The starting design is a 65-residue minibinder with two helices joined by a loop, set against a DUF1203 domain-containing protein from Pseudomonadota.

Target: MAFVISGLKSKEFEYLNGLSEGELSARNVVAYTADAKPGFPCRVTLADAEIGERVFLVNYVYQPNETPYKASHAVFVRENATQAAPYDNDVPVSLSLRLLSLRGFDANHMMIEADIAQSDDIKPMLEQFFENPEVSYIQMHYARRGCFAAVAHRRDA

Starting design: GKTMEERIEELIEQLEEEKEKFIERVKWYLENYDPDDESTQKDLKALGEDFILKLEIKINKFLNQ

The binder's first helix and loop lie along the target's loop from Thr82 to Asp90. Its second helix covers the target's Val93 and forms salt bridges with Lys37, Glu53, Arg78, Asp90 and Asp120. No binder here has been made or tested, so all structures and outcomes are computed.

## Step 1: Position 43

Q: Would D43W help or hurt predicted binding?

A: Neither, really. On the second helix, Asp43 pairs with the target's Arg78 and hydrogen-bonds to Thr82. Tryptophan instead reaches Ala85 and the Gln83 backbone as the binder shifts, apparently an even trade.

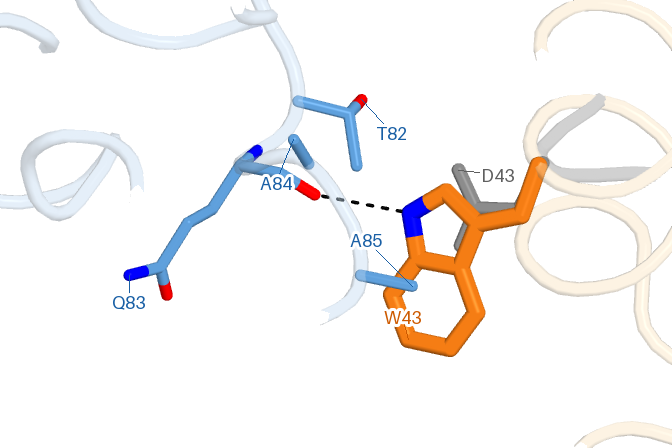
D43W near target residues Thr82 to Ala85, with the old side chain gray, the new one orange and the target blue. These views use one predicted model apiece and draw its polar contacts as dashes; the description keeps to bonds found in a majority of the models.

## Step 2: Position 47

Q: Is L47F likely to hurt the interaction?

A: No, it probably stays the same. Leu47, on the second helix, only grazes the target's Tyr87. Phenylalanine rests on Ala85, but the binder moves and its Arg25 loses packing, perhaps cancelling the gain.

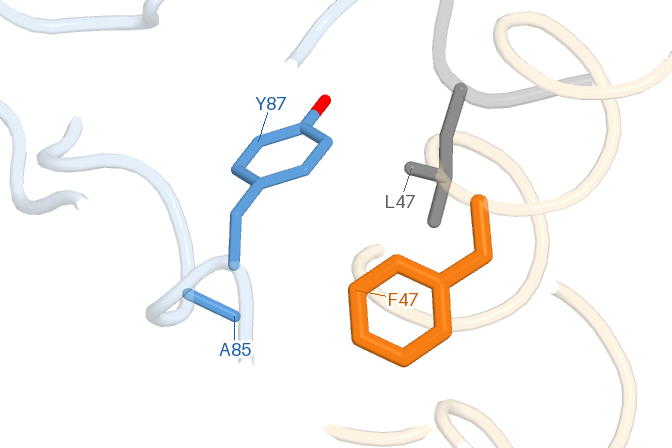
L47F beside the target's Ala85 and Tyr87.

## Step 3: Position 28

Q: If the current lead acquires W28R, which way does predicted binding move?

A: It stays flat. The first helix's Trp28 covers target residues Gln83 to Pro86. In a shifted pose, arginine meets Asp88 and the like-charged Arg155. New packing elsewhere may make up for the lost ring.

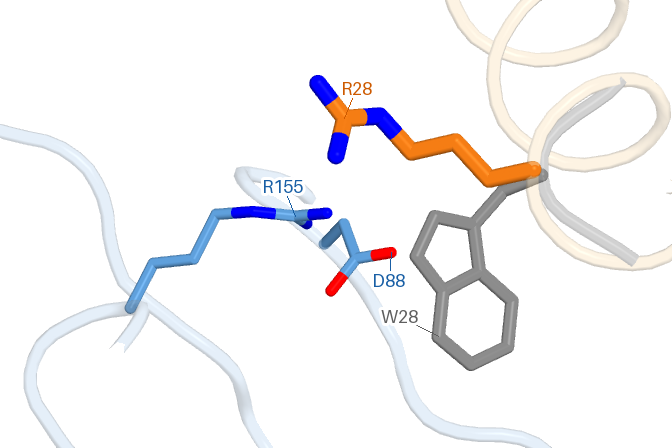
W28R with the target's Asp88 and Arg155.

## Step 4: Position 61

Q: How would binding shift with K61D?

A: It is predicted to weaken, with no reliable pose emerging. Lys61, late in the second helix, forms a salt bridge with the target's Asp120. Aspartate presumably turns that attraction into repulsion.

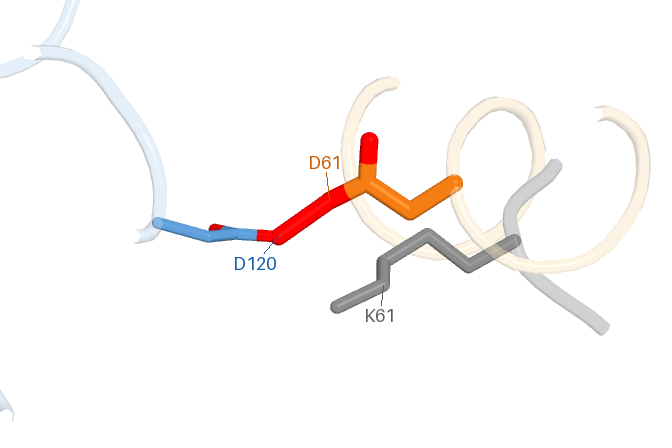
K61D and the target's Asp120.

## Step 5: Position 25

Q: Should R25S be avoided?

A: Yes, predicted binding drops and the pose becomes uncertain. From the first helix, Arg25 lies against the target's Ala85 and Tyr87 and pairs with Asp90. Short, neutral serine probably cannot do either job.

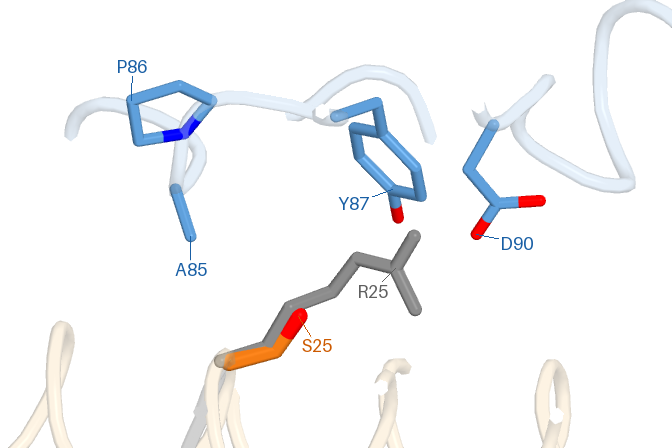
R25S near the target's Ala85, Tyr87 and Asp90.

## Step 6: Position 53

Q: Would L53F help or hurt?

A: It is predicted to help, and becomes the current lead. On the second helix, Leu53 touches the target's Val93. Phenylalanine reaches Leu97 too, plausibly covering this hydrophobic patch better. The binder's Tyr29 also gains a hydrogen bond to the target's Ala85 backbone.

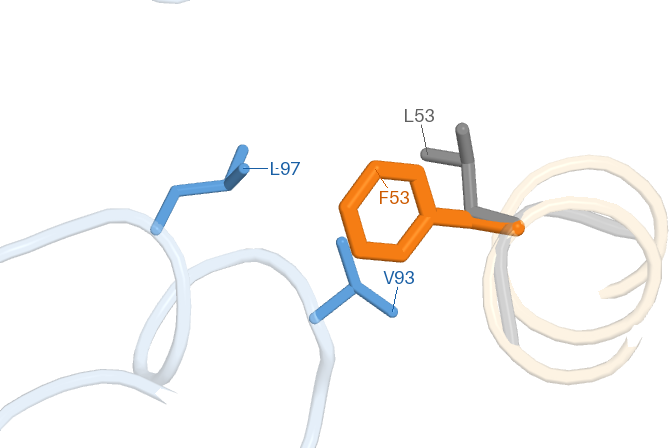
L53F with the target's Val93 and Leu97.

## Step 7: Positions 33 and 53

Q: Is Y33F/F53L likely to harm binding?

A: Yes, severely, and the model finds no dependable pose. Restoring Leu53 leaves the starting design minus the hydroxyl of its loop residue Tyr33, which packs against the target's Thr82 and Gln83 and bonds to the latter's backbone. Since the starting design docks, that hydroxyl appears to matter here.

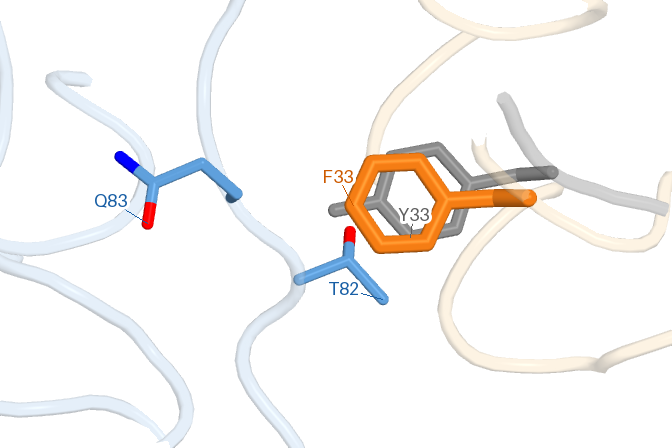
Y33F beside the target's Thr82 and Gln83.

## Step 8: Positions 43 and 56

Q: Suppose the current lead acquires D43S/E56A. Where does binding go?

A: Upward, by prediction, and both substitutions are kept. Ser43 gives up the salt bridge to the target's Arg78 and only brushes Thr82, while position 56 has no lasting contact before or after. The binder's Lys45 now pairs with the target's Glu50, though its Tyr33 loses the backbone bond. Shedding negative charge may suit this acidic surface, but neither substitution is isolated.

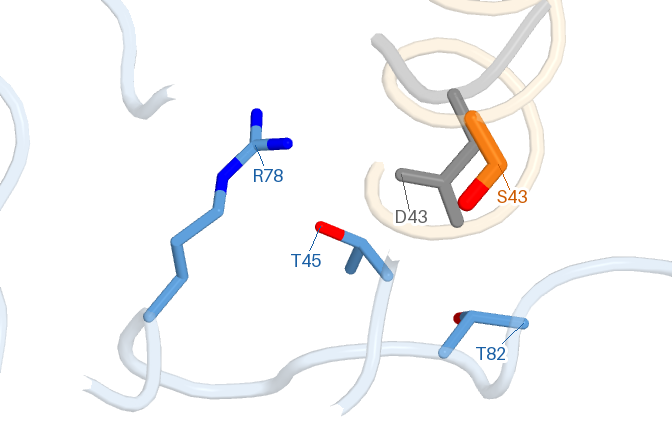
D43S near the target's Thr45, Arg78 and Thr82.

## Step 9: Positions 29 and 39

Q: How would binding respond to Y29D/S39V?

A: It would probably not shift. On the first helix, Asp29 loses tyrosine's hold on the target's Ala84 and Ala85. On the second, Val39 packs against Thr82 where serine hydrogen-bonded. The binder's Arg25 exchanges its salt bridge for hydrogen bonds along the target loop, which may compensate.

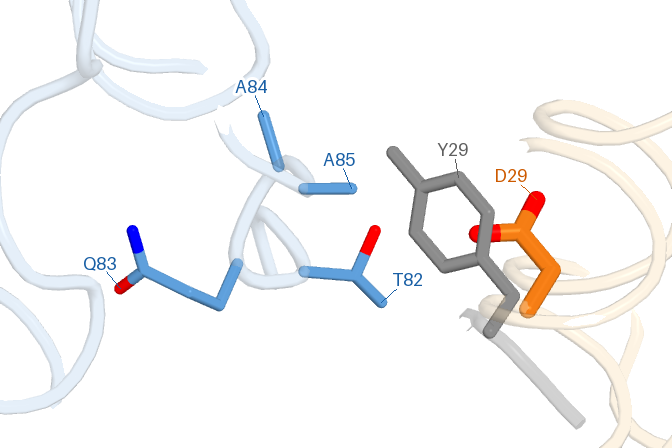
Y29D beside target residues Thr82 to Ala85.

## Step 10: Position 46

Q: Should A46N be avoided?

A: No, it greatly boosts predicted binding and joins the current lead. Ala46, midway along the second helix, scarcely reaches the target's Ala47. Asparagine packs there and hydrogen-bonds to Glu50 and Arg78. Its amide both donates and accepts, which likely suits these oppositely charged partners.

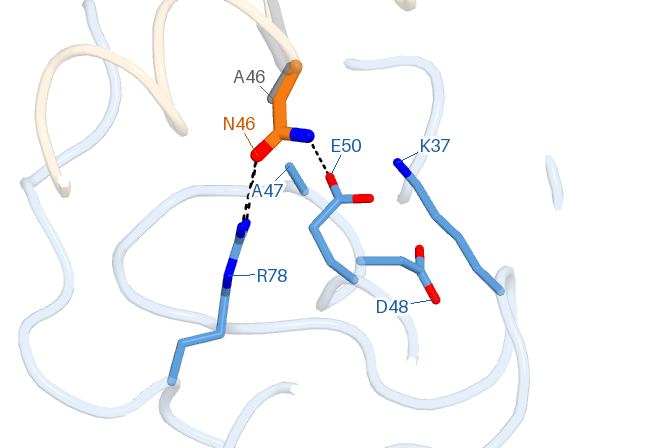
A46N with the target's Ala47, Glu50 and Arg78.

## Step 11: Positions 29 and 53

Q: Would Y29L/F53M help or hurt?

A: Neither, in the prediction. Leu29 loses the target's Ala84 and Ala85, and Met53 keeps Val93 but not Leu97. The binder's Tyr33 regains its bond to the target's Gln83 backbone, though the contacts do not fully explain this tolerance.

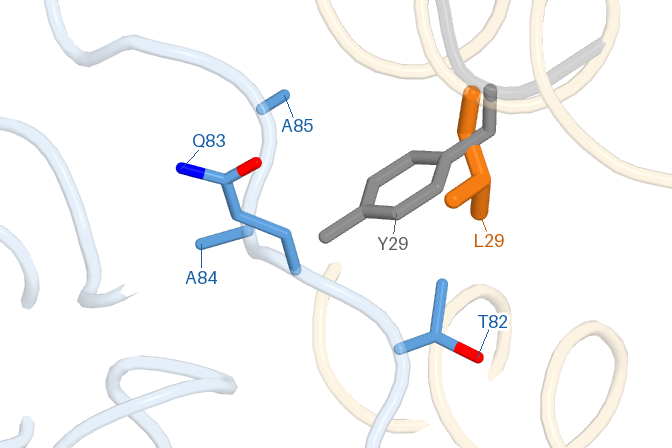
Y29L beside target residues Thr82 to Ala85.

## Step 12: Positions 25 and 53

Q: Is R25E/F53L likely to hurt the interaction?

A: Yes, predicted binding falls sharply and no trustworthy pose remains. Glutamate would face the target's Asp90 with a like charge, while leucine undoes the gain of step 6. Both probably contribute.

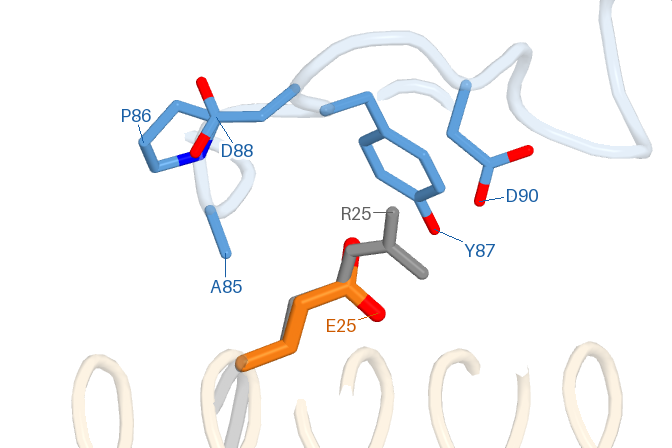
R25E, overlaid on the earlier pose, near the target's Tyr87, Asp88 and Asp90.

## Step 13: Positions 25 and 60

Q: If the current lead takes on R25K/N60L, which way does binding move?

A: Most likely upward, and both are carried forward. Lys25 preserves the salt bridge to the target's Asp90 and the packing on Ala85 and Tyr87. Position 60 makes no stable contact either way. Leucine favors a helix more than asparagine does, but the contacts leave the gain unexplained.

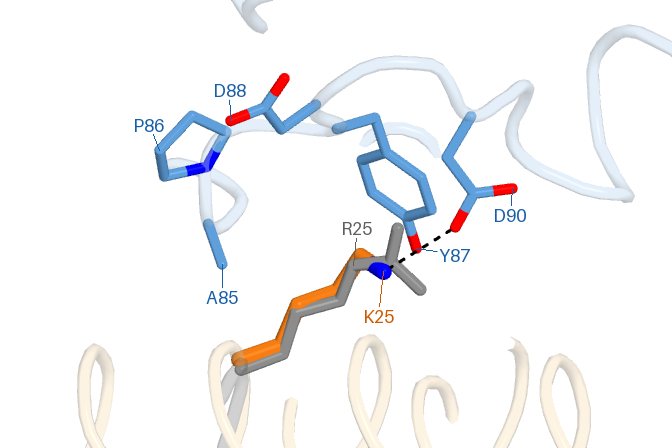
R25K near the target's Ala85, Tyr87 and Asp90.

## Step 14: Positions 46 and 47

Q: How would binding shift with N46Q/L47I?

A: It would likely weaken a great deal. The longer Gln46 keeps the target's Ala47 and Arg78 but bonds to the Thr45 backbone instead of Glu50. Ile47 loses leucine's light touch on Tyr87, and the binder's Tyr29 leaves the target's Ala84 and Ala85. Amide reach may be critical, though isoleucine could share the blame.

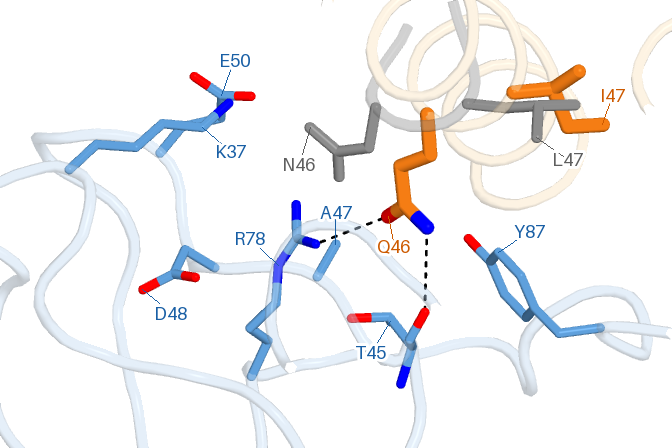
N46Q/L47I with the target's Thr45, Glu50, Arg78 and Tyr87.

## Step 15: Positions 39 and 47

Q: Should S39P/L47Y be avoided?

A: Yes, predicted binding drops steeply. Pro39 trades a hydrogen bond to the target's Thr82 for packing on Asn80. Tyr47 takes over the Ala85 contacts held by the binder's Tyr29. Bulk alone seems insufficient to explain this, since Phe47 was tolerated earlier. The added hydroxyl or proline's rigid backbone may be responsible.

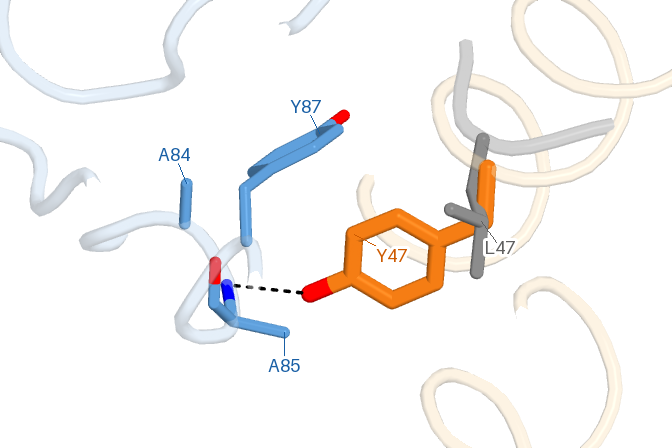
L47Y near the target's Ala84, Ala85 and Tyr87.

## Step 16: Positions 29 and 45

Q: Would Y29K/K45E help or hurt?

A: Hurt, according to the model. Lys29 still touches the target's Ala85 and bonds to Thr82 and the Gln83 backbone. On the second helix, Glu45 loses lysine's salt bridge to the target's Glu50. Position 29 has tolerated other changes, making the charge reversal the likelier, though unproven, cause.

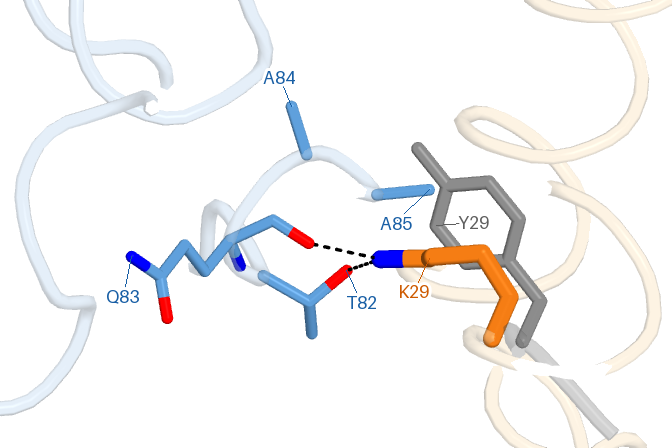
Y29K beside target residues Thr82 to Ala85.

## Step 17: Position 49

Q: Is E49K likely to damage the interaction?

A: Yes, the predicted loss is large. The second helix's Glu49 pairs with the target's Lys37 despite sitting near Glu50, and lysine reverses that arrangement. The binder's Lys45 and Asn46 both lose their bonds to the target's Glu50, suggesting that one new salt bridge displaces a better network.

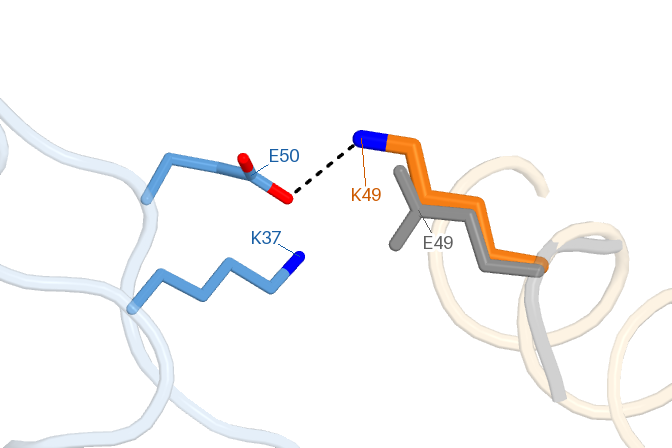
E49K with the target's Lys37 and Glu50.

## Step 18: Positions 43 and 53

Q: If the current lead acquires S43G/F53Y, where does binding go?

A: Downward, most likely. Tyr53 still covers the target's Val93 and Leu97, while Gly43 loses serine's faint contacts. The binder's Lys42 parts from the target's Glu53, and its Asn46 from Glu50. Glycine may loosen the helix, or the hydroxyl may sit poorly on the hydrophobic patch.

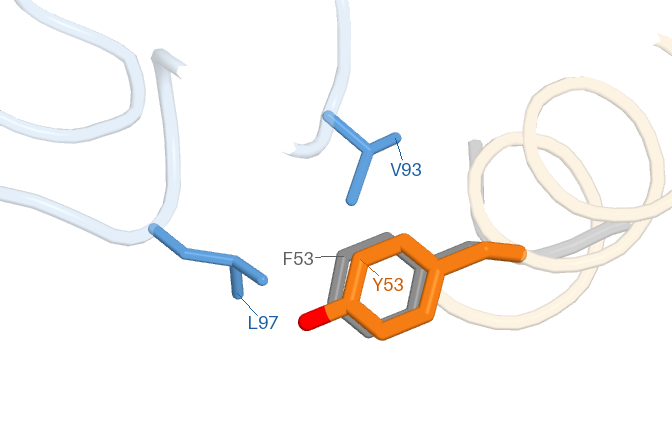
F53Y with the target's Val93 and Leu97.

## What the target wants

The best design comes from step 13 and carries R25K/D43S/A46N/L53F/E56A/N60L. It has a confidently modelled interface and is predicted to bind far better than the starting design.

Final design: GKTMEERIEELIEQLEEEKEKFIEKVKWYLENYDPDDESTQKSLKNLGEDFIFKLAIKILKFLNQ

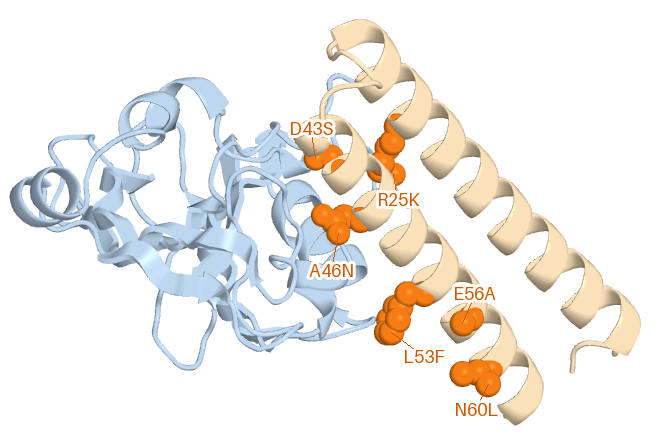
The final complex, with the target pale blue, the binder pale orange and the changed side chains as orange spheres.

The predictions favor asparagine at binder position 46, linking the target's Glu50 and Arg78, supported by the binder's Lys45 and Glu49. They favor a long, positive side chain at 25 for the target's Asp90 and lysine at 61 for Asp120. Phenylalanine at 53 suits the target's Val93 and Leu97, with methionine tolerated in one pairing, and tyrosine is the safer choice at 33. The binder's Asp50 and Lys54 bond to the target's backbone but are never varied.

Binder positions 28 and 29 appear more forgiving, and extra bulk at 43 or 47 brings no predicted gain. The predictions argue against reversing the charges at 25, 45, 49 or 61 and against shortening 25 to serine. Less certainly, because they come only in pairs, they disfavor glutamine at 46, proline at 39, glycine at 43, isoleucine or tyrosine at 47, and tyrosine at 53.